# Mutating a nanobody against a Streptomyces VOC domain protein

The target is a VOC domain-containing protein from Streptomyces.

Target sequence: MPHLDFYAHVATRGDVLGVGIGAQPADWEAALGTDFLDVEDRGLLRRDYGLVELSFQEDDGAWPCFGVSVQVHRLRQGTESSVPAALRGVYGAFKARPGFEGLATAIAERGCSVEAETDGNGTAGDMHRYRVPESGVTIFVCADEEDAQGQSGEIWRLSVPPTWWREAG

Starting nanobody, numbered sequentially along the chain: QVQLQESGGGLVQPGGSLRLSCAASGSGIYKLVMGWYRQAPGKQRELVAAIDPFGDTDYADSVKGRFTISRDNAKNTVYLQMNSLKPEDTAVYYCTASRVSGKVLYWGQGTQVTVSS

Backbone model:
């Protein structure tokens, strides 16, 4: 399942090419390059590499990353335009609609667990959420659809949480 | 300066639901991580749920699937929907605000939630 190796790495390690939560924009540029779109608003910065979306907040002259999101659903718009060249160089080809069942297998092969989260506020026609306890990563998976589009079980997004939230207070 | 005011606590039977609200006032609310901590008698405060400026959430393992945090930036309000309540959820619940990179900067006064038959 080579096309799932990137997602399995993120899901089990919480980083992208060795760069993760707490890293500065320049560290991310060194890993993923400069082909991004930045939107800054009053000390918040969103950096969009397509497949990978990053969040930073200005803090005393620095800009630590506090959010890493793998926007898998964007691959439907075009894998070459959505995947940074650095990731294609390491992981090869990316499929437009990768499936969760294969990802869960790849996570287990890396020695990590996948737990379904009961969604107290989820709807049956929206998303299923899974968590990898070893990394804290959340995986959002398309829920069942009633029509012919057949999107159930496709990976929507992975989210890497900041580790300092658990140590706050 | 940010001030936080909780509401919605009370007495509820096991299996019941409550919705906590936290009204925030002050400047810069939109860029803060909003959250809920709780403290039961004789225990340390613990993180219950947090929501960052872009809407991403995190939860304590003990409340996942039962509690949901949300925010309304237009109203500067954060909510905690608590379903399937258990006696172990009995605590004072505190609304919090912090920078994404640091410790909690602001605490509310707390609201009591009591789950008992």
């Amino acid at each position: 399942m080579p096309h799932l190796d990137f997602y399995a790495h993120v899901a089990t390690r919480g980083d992208v090419l060795g760069v993760g939560i707490g890293a500065q924009p320049a560290d991310w540029e060194a890993a993923l390059g400069t082909d991004f779109l930045d939107v800054e608003d009053r000390g918040l910065l969103r950096r969009d590499y397509g497949l990978v979306e990053l969040s930073f907040q200005e803090d005393d002259g620095a800009w630590p990353c506090f959010g890493v999101s793998v926007q898998v659903h964007r691959l439907r718009q075009g894998t070459e335009s959505s995947v940074p060249a650095a990731l294609r160089g390491v992981y090869g080809a990316f499929k437009a609609r990768p499936g969760f069942e294969g990802l869960a297998t790849a996570i287990a092969e890396r020695g990590c667990s996948v737990e379904a989260e009961t969604d107290g506020n989820g709807t049956a026609g929206d998303m299923h959420r899974y968590r990898v306890p070893e990394s804290g990563v959340t995986i959002f998976v398309c829920a069942d659809e009633e029509d012919a589009q057949g999107q159930s079980g496709e990976i929507w997004r992975l989210s890497v949480p900041p580790t300092w939230w658990r140590e706050a207070g | 300066q940010v001030q936080l005011q909780e509401s919605g606590g009370g007495l509820v039977q096991p299996g019941g639901s409550l919705r906590l609200s936290c009204a925030a006032s002050g400047s810069g609310i939109y860029k803060l991580v909003m959250g809920w901590y709780r403290q039961a008698p004789g225990k340390q405060r613990e993180l219950v749920a947090a929501i960052d400026p872009f809407g991403d959430t995190d939860y304590a393992d003990s409340v996942k699937g039962r509690f949901t945090i949300s925010r309304d930036n237009a109203k500067n309000t954060v909510y905690l929907q608590m379903n399937s309540l258990k006696p172990e959820d009995t605590a004072v619940y505190y609304c919090t605000a912090s920078r994404v990179s640091g410790k909690v900067l602001y605490w509310g006064q707390g609201t009591q939630v009591t789950v008992s038959s």

All structures and binding outcomes here are computer predictions, not measurements.

1. The V100A variant's predicted affinity seems the same as that of the parent sequence, which stays in place. In the binder's CDR3, Ala100 keeps valine's backbone hydrogen bonds to target Gln57 and Trp164 and still rests against target Gln57 and Phe66. Valine's extra methyl groups apparently add little.

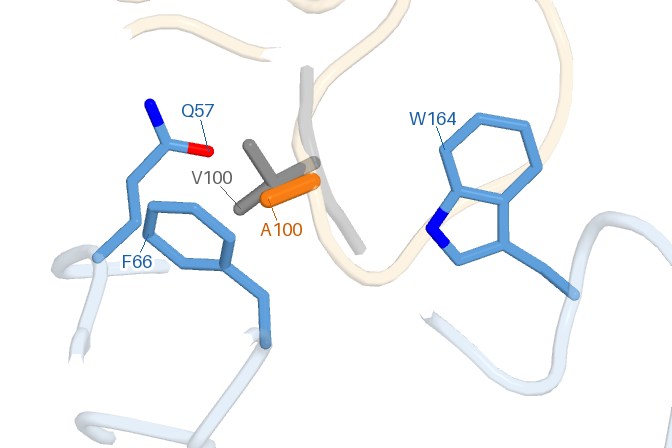
V100A near target Gln57, Phe66 and Trp164, with the old side chain gray, the new one orange and the target's residues blue. These views use one predicted model apiece and draw its polar contacts as dashes; only those that persist from model to model count as bonds in the text.

2. Carrying P53K, D58I, V100L and S101Y, the binder is predicted to underperform the parent sequence, and the mutations are dropped. No reliable pose emerges, so the cause is unclear. The replaced residues include Pro53, which lay against target Leu44 and Phe66, and Ser101, which hydrogen-bonded to target Asp59.

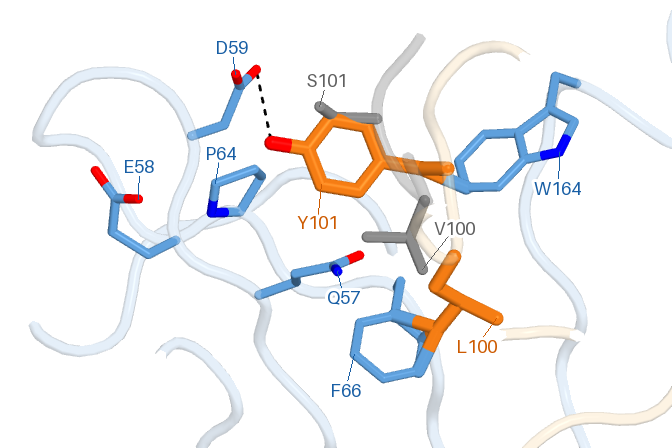
V100L and S101Y near target Gln57, Asp59, Phe66 and Trp164.

3. For the D58N variant, predicted binding improves greatly, making it the parent sequence. This CDR2 position gives up a salt bridge to target Arg166, but Asn58 now touches target Trp164 as well as Trp165. The binder shifts, bringing its Leu47, Ala50 and Asp52 into new contacts with those tryptophans. A neutral amide may sit more comfortably than a charge beside their rings.

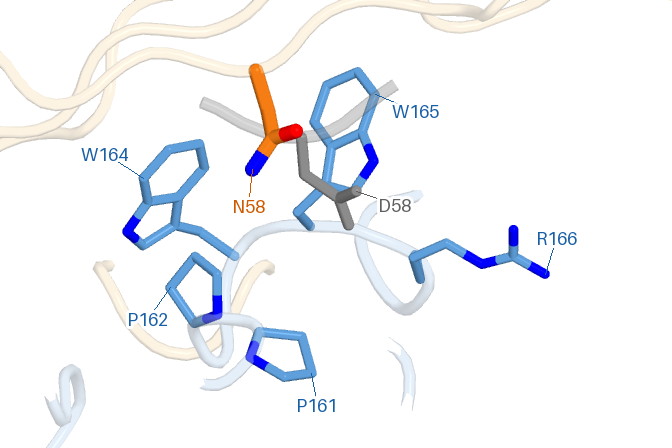
D58N near target Trp164, Trp165 and Arg166.

4. Set against the parent sequence, the variant with Y30S, F54Y, V100A and S101T is about indistinguishable in computed binding and is not kept. In CDR1, Ser30 loses tyrosine's hold on target Arg42 and Leu44, while Tyr54 in CDR2 keeps phenylalanine's partners. The pose moves, trading several tryptophan contacts for others, including a salt bridge from binder Asp56 to target Arg157. Gains and losses may cancel.

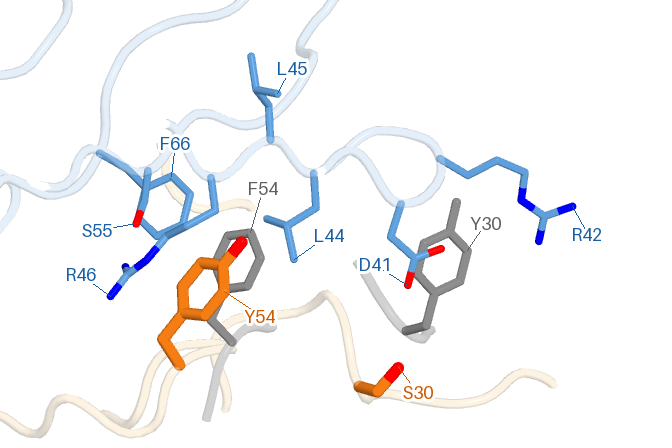
F54Y and Y30S near target Arg42, Leu44, Arg46 and Phe66.

5. Grafting F54Y alone onto the parent sequence loosens its predicted grip, so Phe54 stays. Either ring lies against target Leu44, Arg46, Ser55 and Phe66, so local contacts don't explain the drop. It may come from a shift in pose, which costs binder Leu47, Ala50 and Asp52 their recently gained tryptophan contacts.

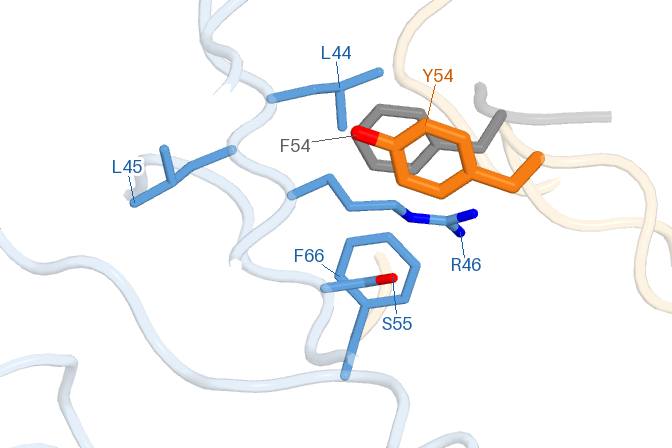
F54Y near target Leu44, Arg46, Ser55 and Phe66.

6. With K31N, F54Y, R99K and V100A, predicted affinity appears higher, and this variant becomes the parent sequence. Asn31 keeps lysine's contacts and adds a hydrogen bond to the backbone of target Arg42. Lys99 bonds to the backbone of target Glu58, where arginine only grazed the surface. The pose shifts, restoring the bridge from binder Asp56 to target Arg157. The new hydrogen bonds plausibly help, though no variant isolates them, and Tyr54 comes along despite faring worse alone.

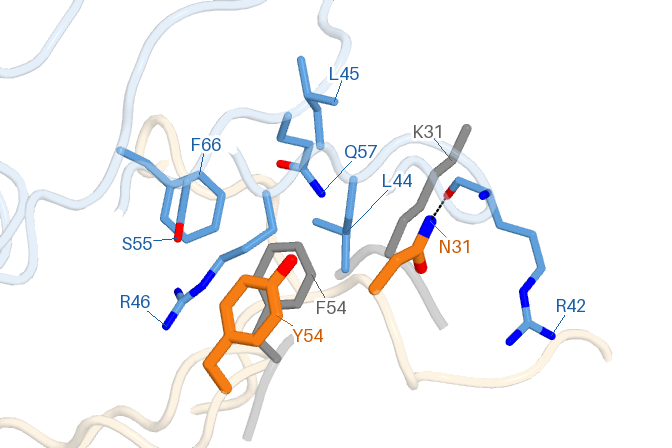
F54Y and K31N near target Arg42, Leu44, Arg46 and Gln57.

7. A binder carrying N31V, Y54P, K99R and A100M falls far short of the parent sequence in modelled binding and is discarded. It has no dependable pose to inspect. Valine cannot make Asn31's side-chain hydrogen bond, and proline cannot supply Tyr54's aromatic face, but any of the mutations could contribute.

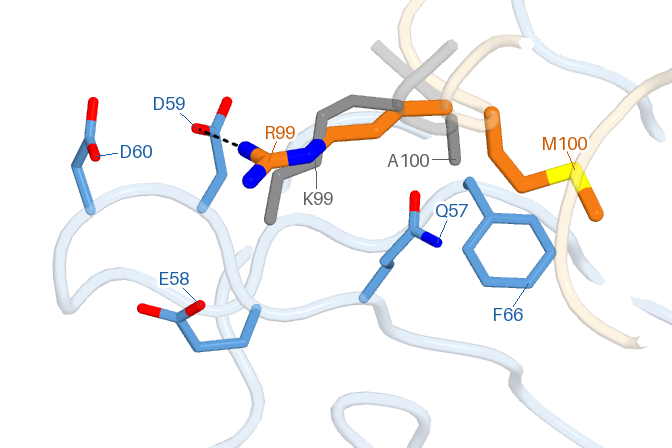
A100M and K99R near target Gln57, Glu58, Asp59 and Phe66.

8. For the variant with Y30D, D52G, P53A and G55S, binding is expected to deteriorate, so the parent sequence stands. Asp30 forms a salt bridge with target Arg42, but Gly52 and Ala53 only brush target Trp165 and Leu44, and Ser55 finds no steady partner. Bridges to target Arg157 and Glu117 disappear as others form through binder Lys103. Thinner CDR2 packing may outweigh the new charge pairs.

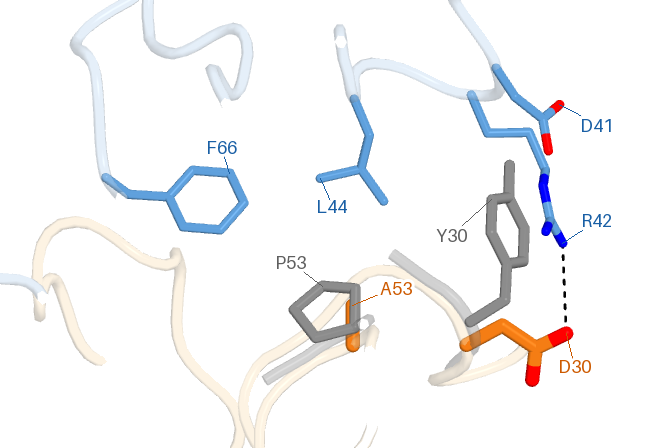
Y30D and P53A near target Arg42, Leu44 and Phe66.

9. Compared with the parent sequence, the variant with A50Q, Y54W, T57D and A100L is far inferior in predicted binding and is dropped. Gln50 adds a hydrogen bond to target Trp165's backbone, Trp54 reaches target Leu44, and Leu100 keeps alanine's contacts. Asp57 swaps threonine's hydrogen bonds to target Asn121 and Arg129 for a salt bridge with that arginine. These contacts don't account for so large a loss, although crowding by the bigger side chains is possible.

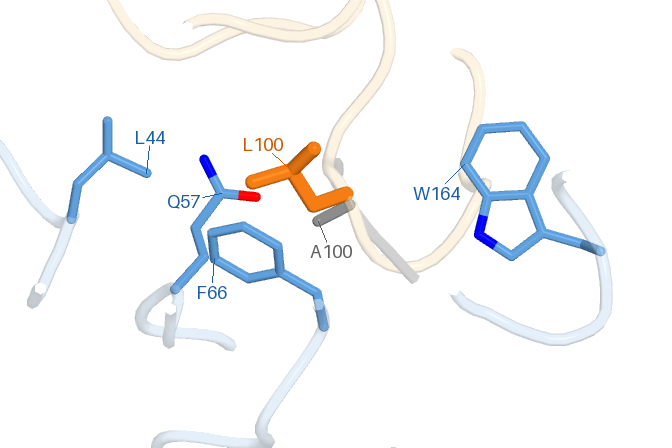
A100L near target Leu44, Gln57, Phe66 and Trp164.

10. Adding S98R leaves the predicted grip essentially unchanged, and the parent sequence is retained. Ser98 in CDR3 has no steady partner, whereas arginine reaches target Trp164. Arginine often stacks well on aromatic rings, but the extra contact brings no clear gain here.

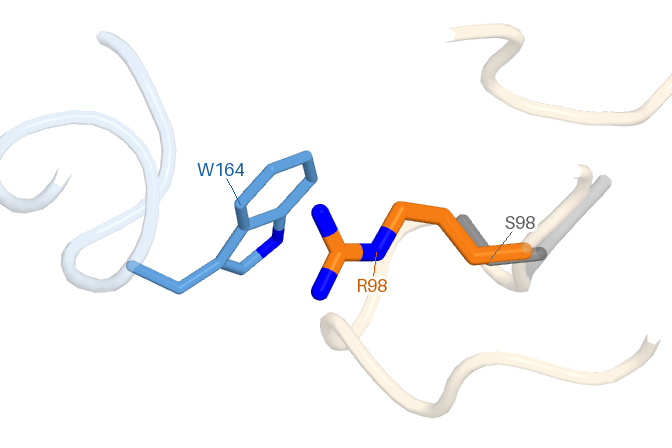
S98R near target Trp164.

11. Combining Y30S, V33A, S98R and S101T seems to raise predicted affinity, and this variant becomes the parent sequence. Ser30 keeps a hydrogen bond to target Arg42. Ala33 lets go of target Trp165 but stays on Trp164, which Arg98 also touches. Thr101 settles against target Pro64 and Phe66, where serine's methyl-free side chain had only glancing contacts nearby. Framework Tyr37 also bonds to target Glu167. Since S98R alone was neutral, the gain probably needs at least one of the other mutations.

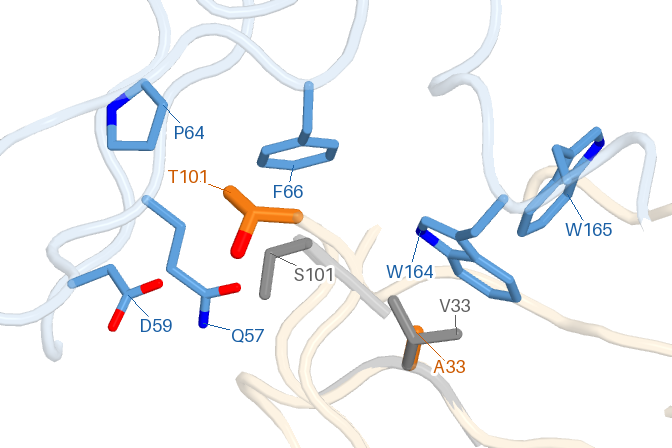
S101T and V33A near target Pro64, Phe66, Trp164 and Trp165.

12. Bearing S30H, D56T, Y59S and A100K, the binder is predicted to underperform the parent sequence badly, and it is set aside. No trustworthy pose is available. Possible causes include removing the charge that pairs with target Arg157, losing the ring that lies on target Asp119, and putting a long, charged lysine beside target Phe66.

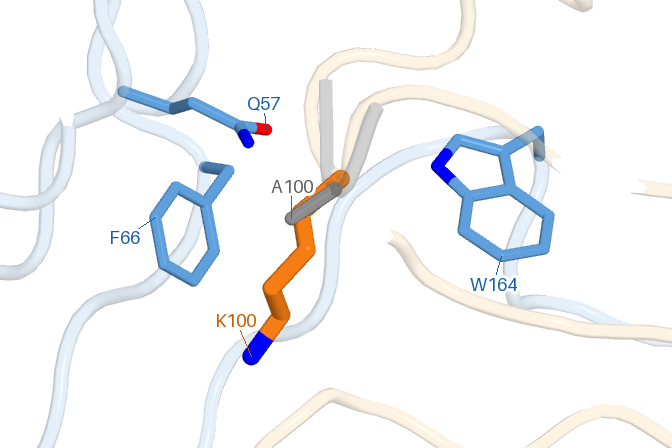
A100K near target Gln57, Phe66 and Trp164.

13. For the variant with Y54T, T57N, A100L and G102D, computed binding deteriorates sharply, leaving the parent sequence in place. Thr54 loses the ring's contacts with target Arg46, Ser55 and Phe66, and Asn57 only skims target Asn121 and Arg129. Leu100 keeps alanine's contacts, while Asp102 finds no steady partner. The bridge to target Arg157 also goes, suggesting that CDR2 has lost much of its footing.

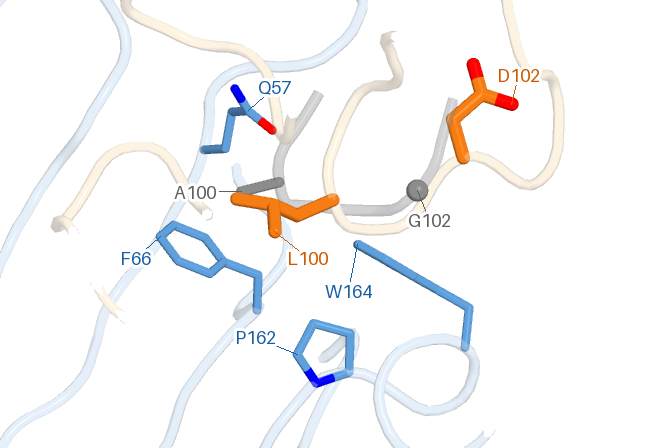
A100L and G102D near target Gln57, Phe66, Pro162 and Trp164.

14. Against the parent sequence, the variant with D52L, D56G, N58Q and K99R shows inferior predicted binding and is not kept. Leu52 and Gln58 make broader contact around target Trp165. However, Gly56 cannot pair with target Arg157, and Arg99 leaves target Gln57 and Glu58 for a salt bridge with Asp59. Binder Thr101 also slips off target Phe66. The added packing apparently fails to repay these losses.

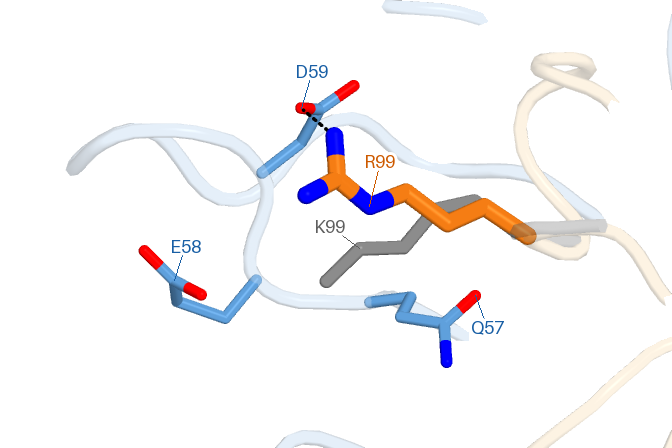
K99R near target Gln57, Glu58 and Asp59.

15. Grafting on P53T, Y54F, G55S and T57K greatly loosens the predicted grip, so the parent sequence stays. Thr53 still touches target Leu44 and Ser55 remains unpartnered, but Phe54 loses target Arg46. Lys57 abandons target Asn121 and Arg129, perhaps repelled by the arginine, and the bridges to target Arg157 and Glu117 break. Phenylalanine served well at 54 earlier, which casts more suspicion on the accompanying mutations.

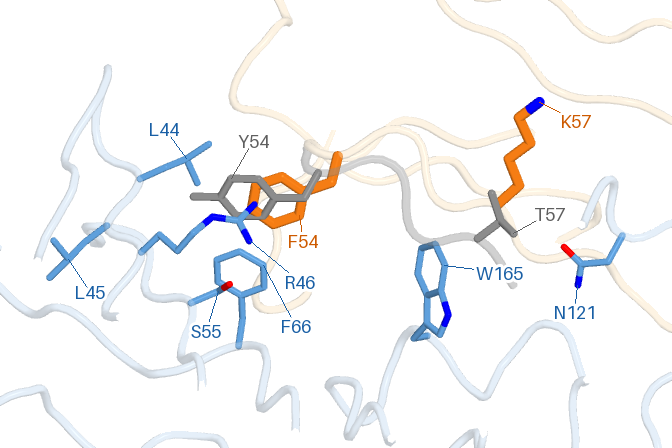
Y54F and T57K near target Arg46, Phe66, Asn121 and Trp165.

16. The M34A variant's predicted affinity appears the same as that of the parent sequence, and the mutation is not carried forward. Neither methionine nor alanine at this CDR1 position touches the target steadily, which fits the unchanged outcome.

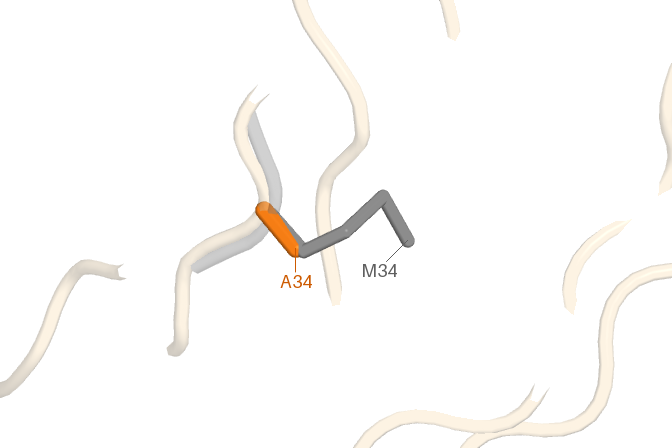
M34A, with no target residue close enough to be drawn.

The best design is variant 11, predicted to bind far better than the starting nanobody. It carries Y30S, K31N, V33A, F54Y, D58N, S98R, R99K, V100A and S101T.

Final sequence: QVQLQESGGGLVQPGGSLRLSCAASGSGISNLAMGWYRQAPGKQRELVAAIDPYGDTNYADSVKGRFTISRDNAKNTVYLQMNSLKPEDTAVYYCTARKATGKVLYWGQGTQVTVSS

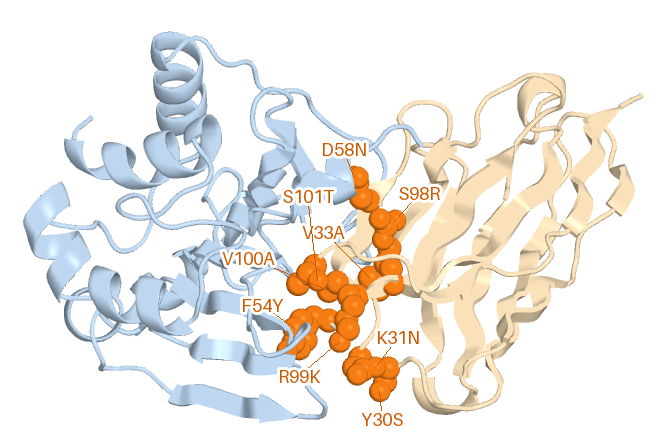
The final complex, with the target pale blue, the binder pale orange and the side chains that differ from the start as orange spheres.

The predictions favor a binder that surrounds target Trp164 and Trp165, here using Ala33, Leu47, Ala50, Asp52, Asn58 and Arg98. The clearest preference is for neutral asparagine over aspartate at binder position 58. Target Phe66 and its neighbors appear to suit an aromatic ring at binder position 54, either phenylalanine or tyrosine depending on context, a small alanine or valine at 100, and threonine at 101. Binder Pro53 covers target Leu44.

Around that core, the favored design offers polar partners: Ser30 and Asn31 for target Arg42, Lys99 for target Glu58, Asp56 for target Arg157, and Thr57 for target Asn121 and Arg129.

The predictions argue against stripping the ring from binder position 54, replacing Asp56 or Thr57, or putting long side chains at 100, although those changes were tried only in combinations. Extra contacts or salt bridges alone are no guarantee of better predicted binding.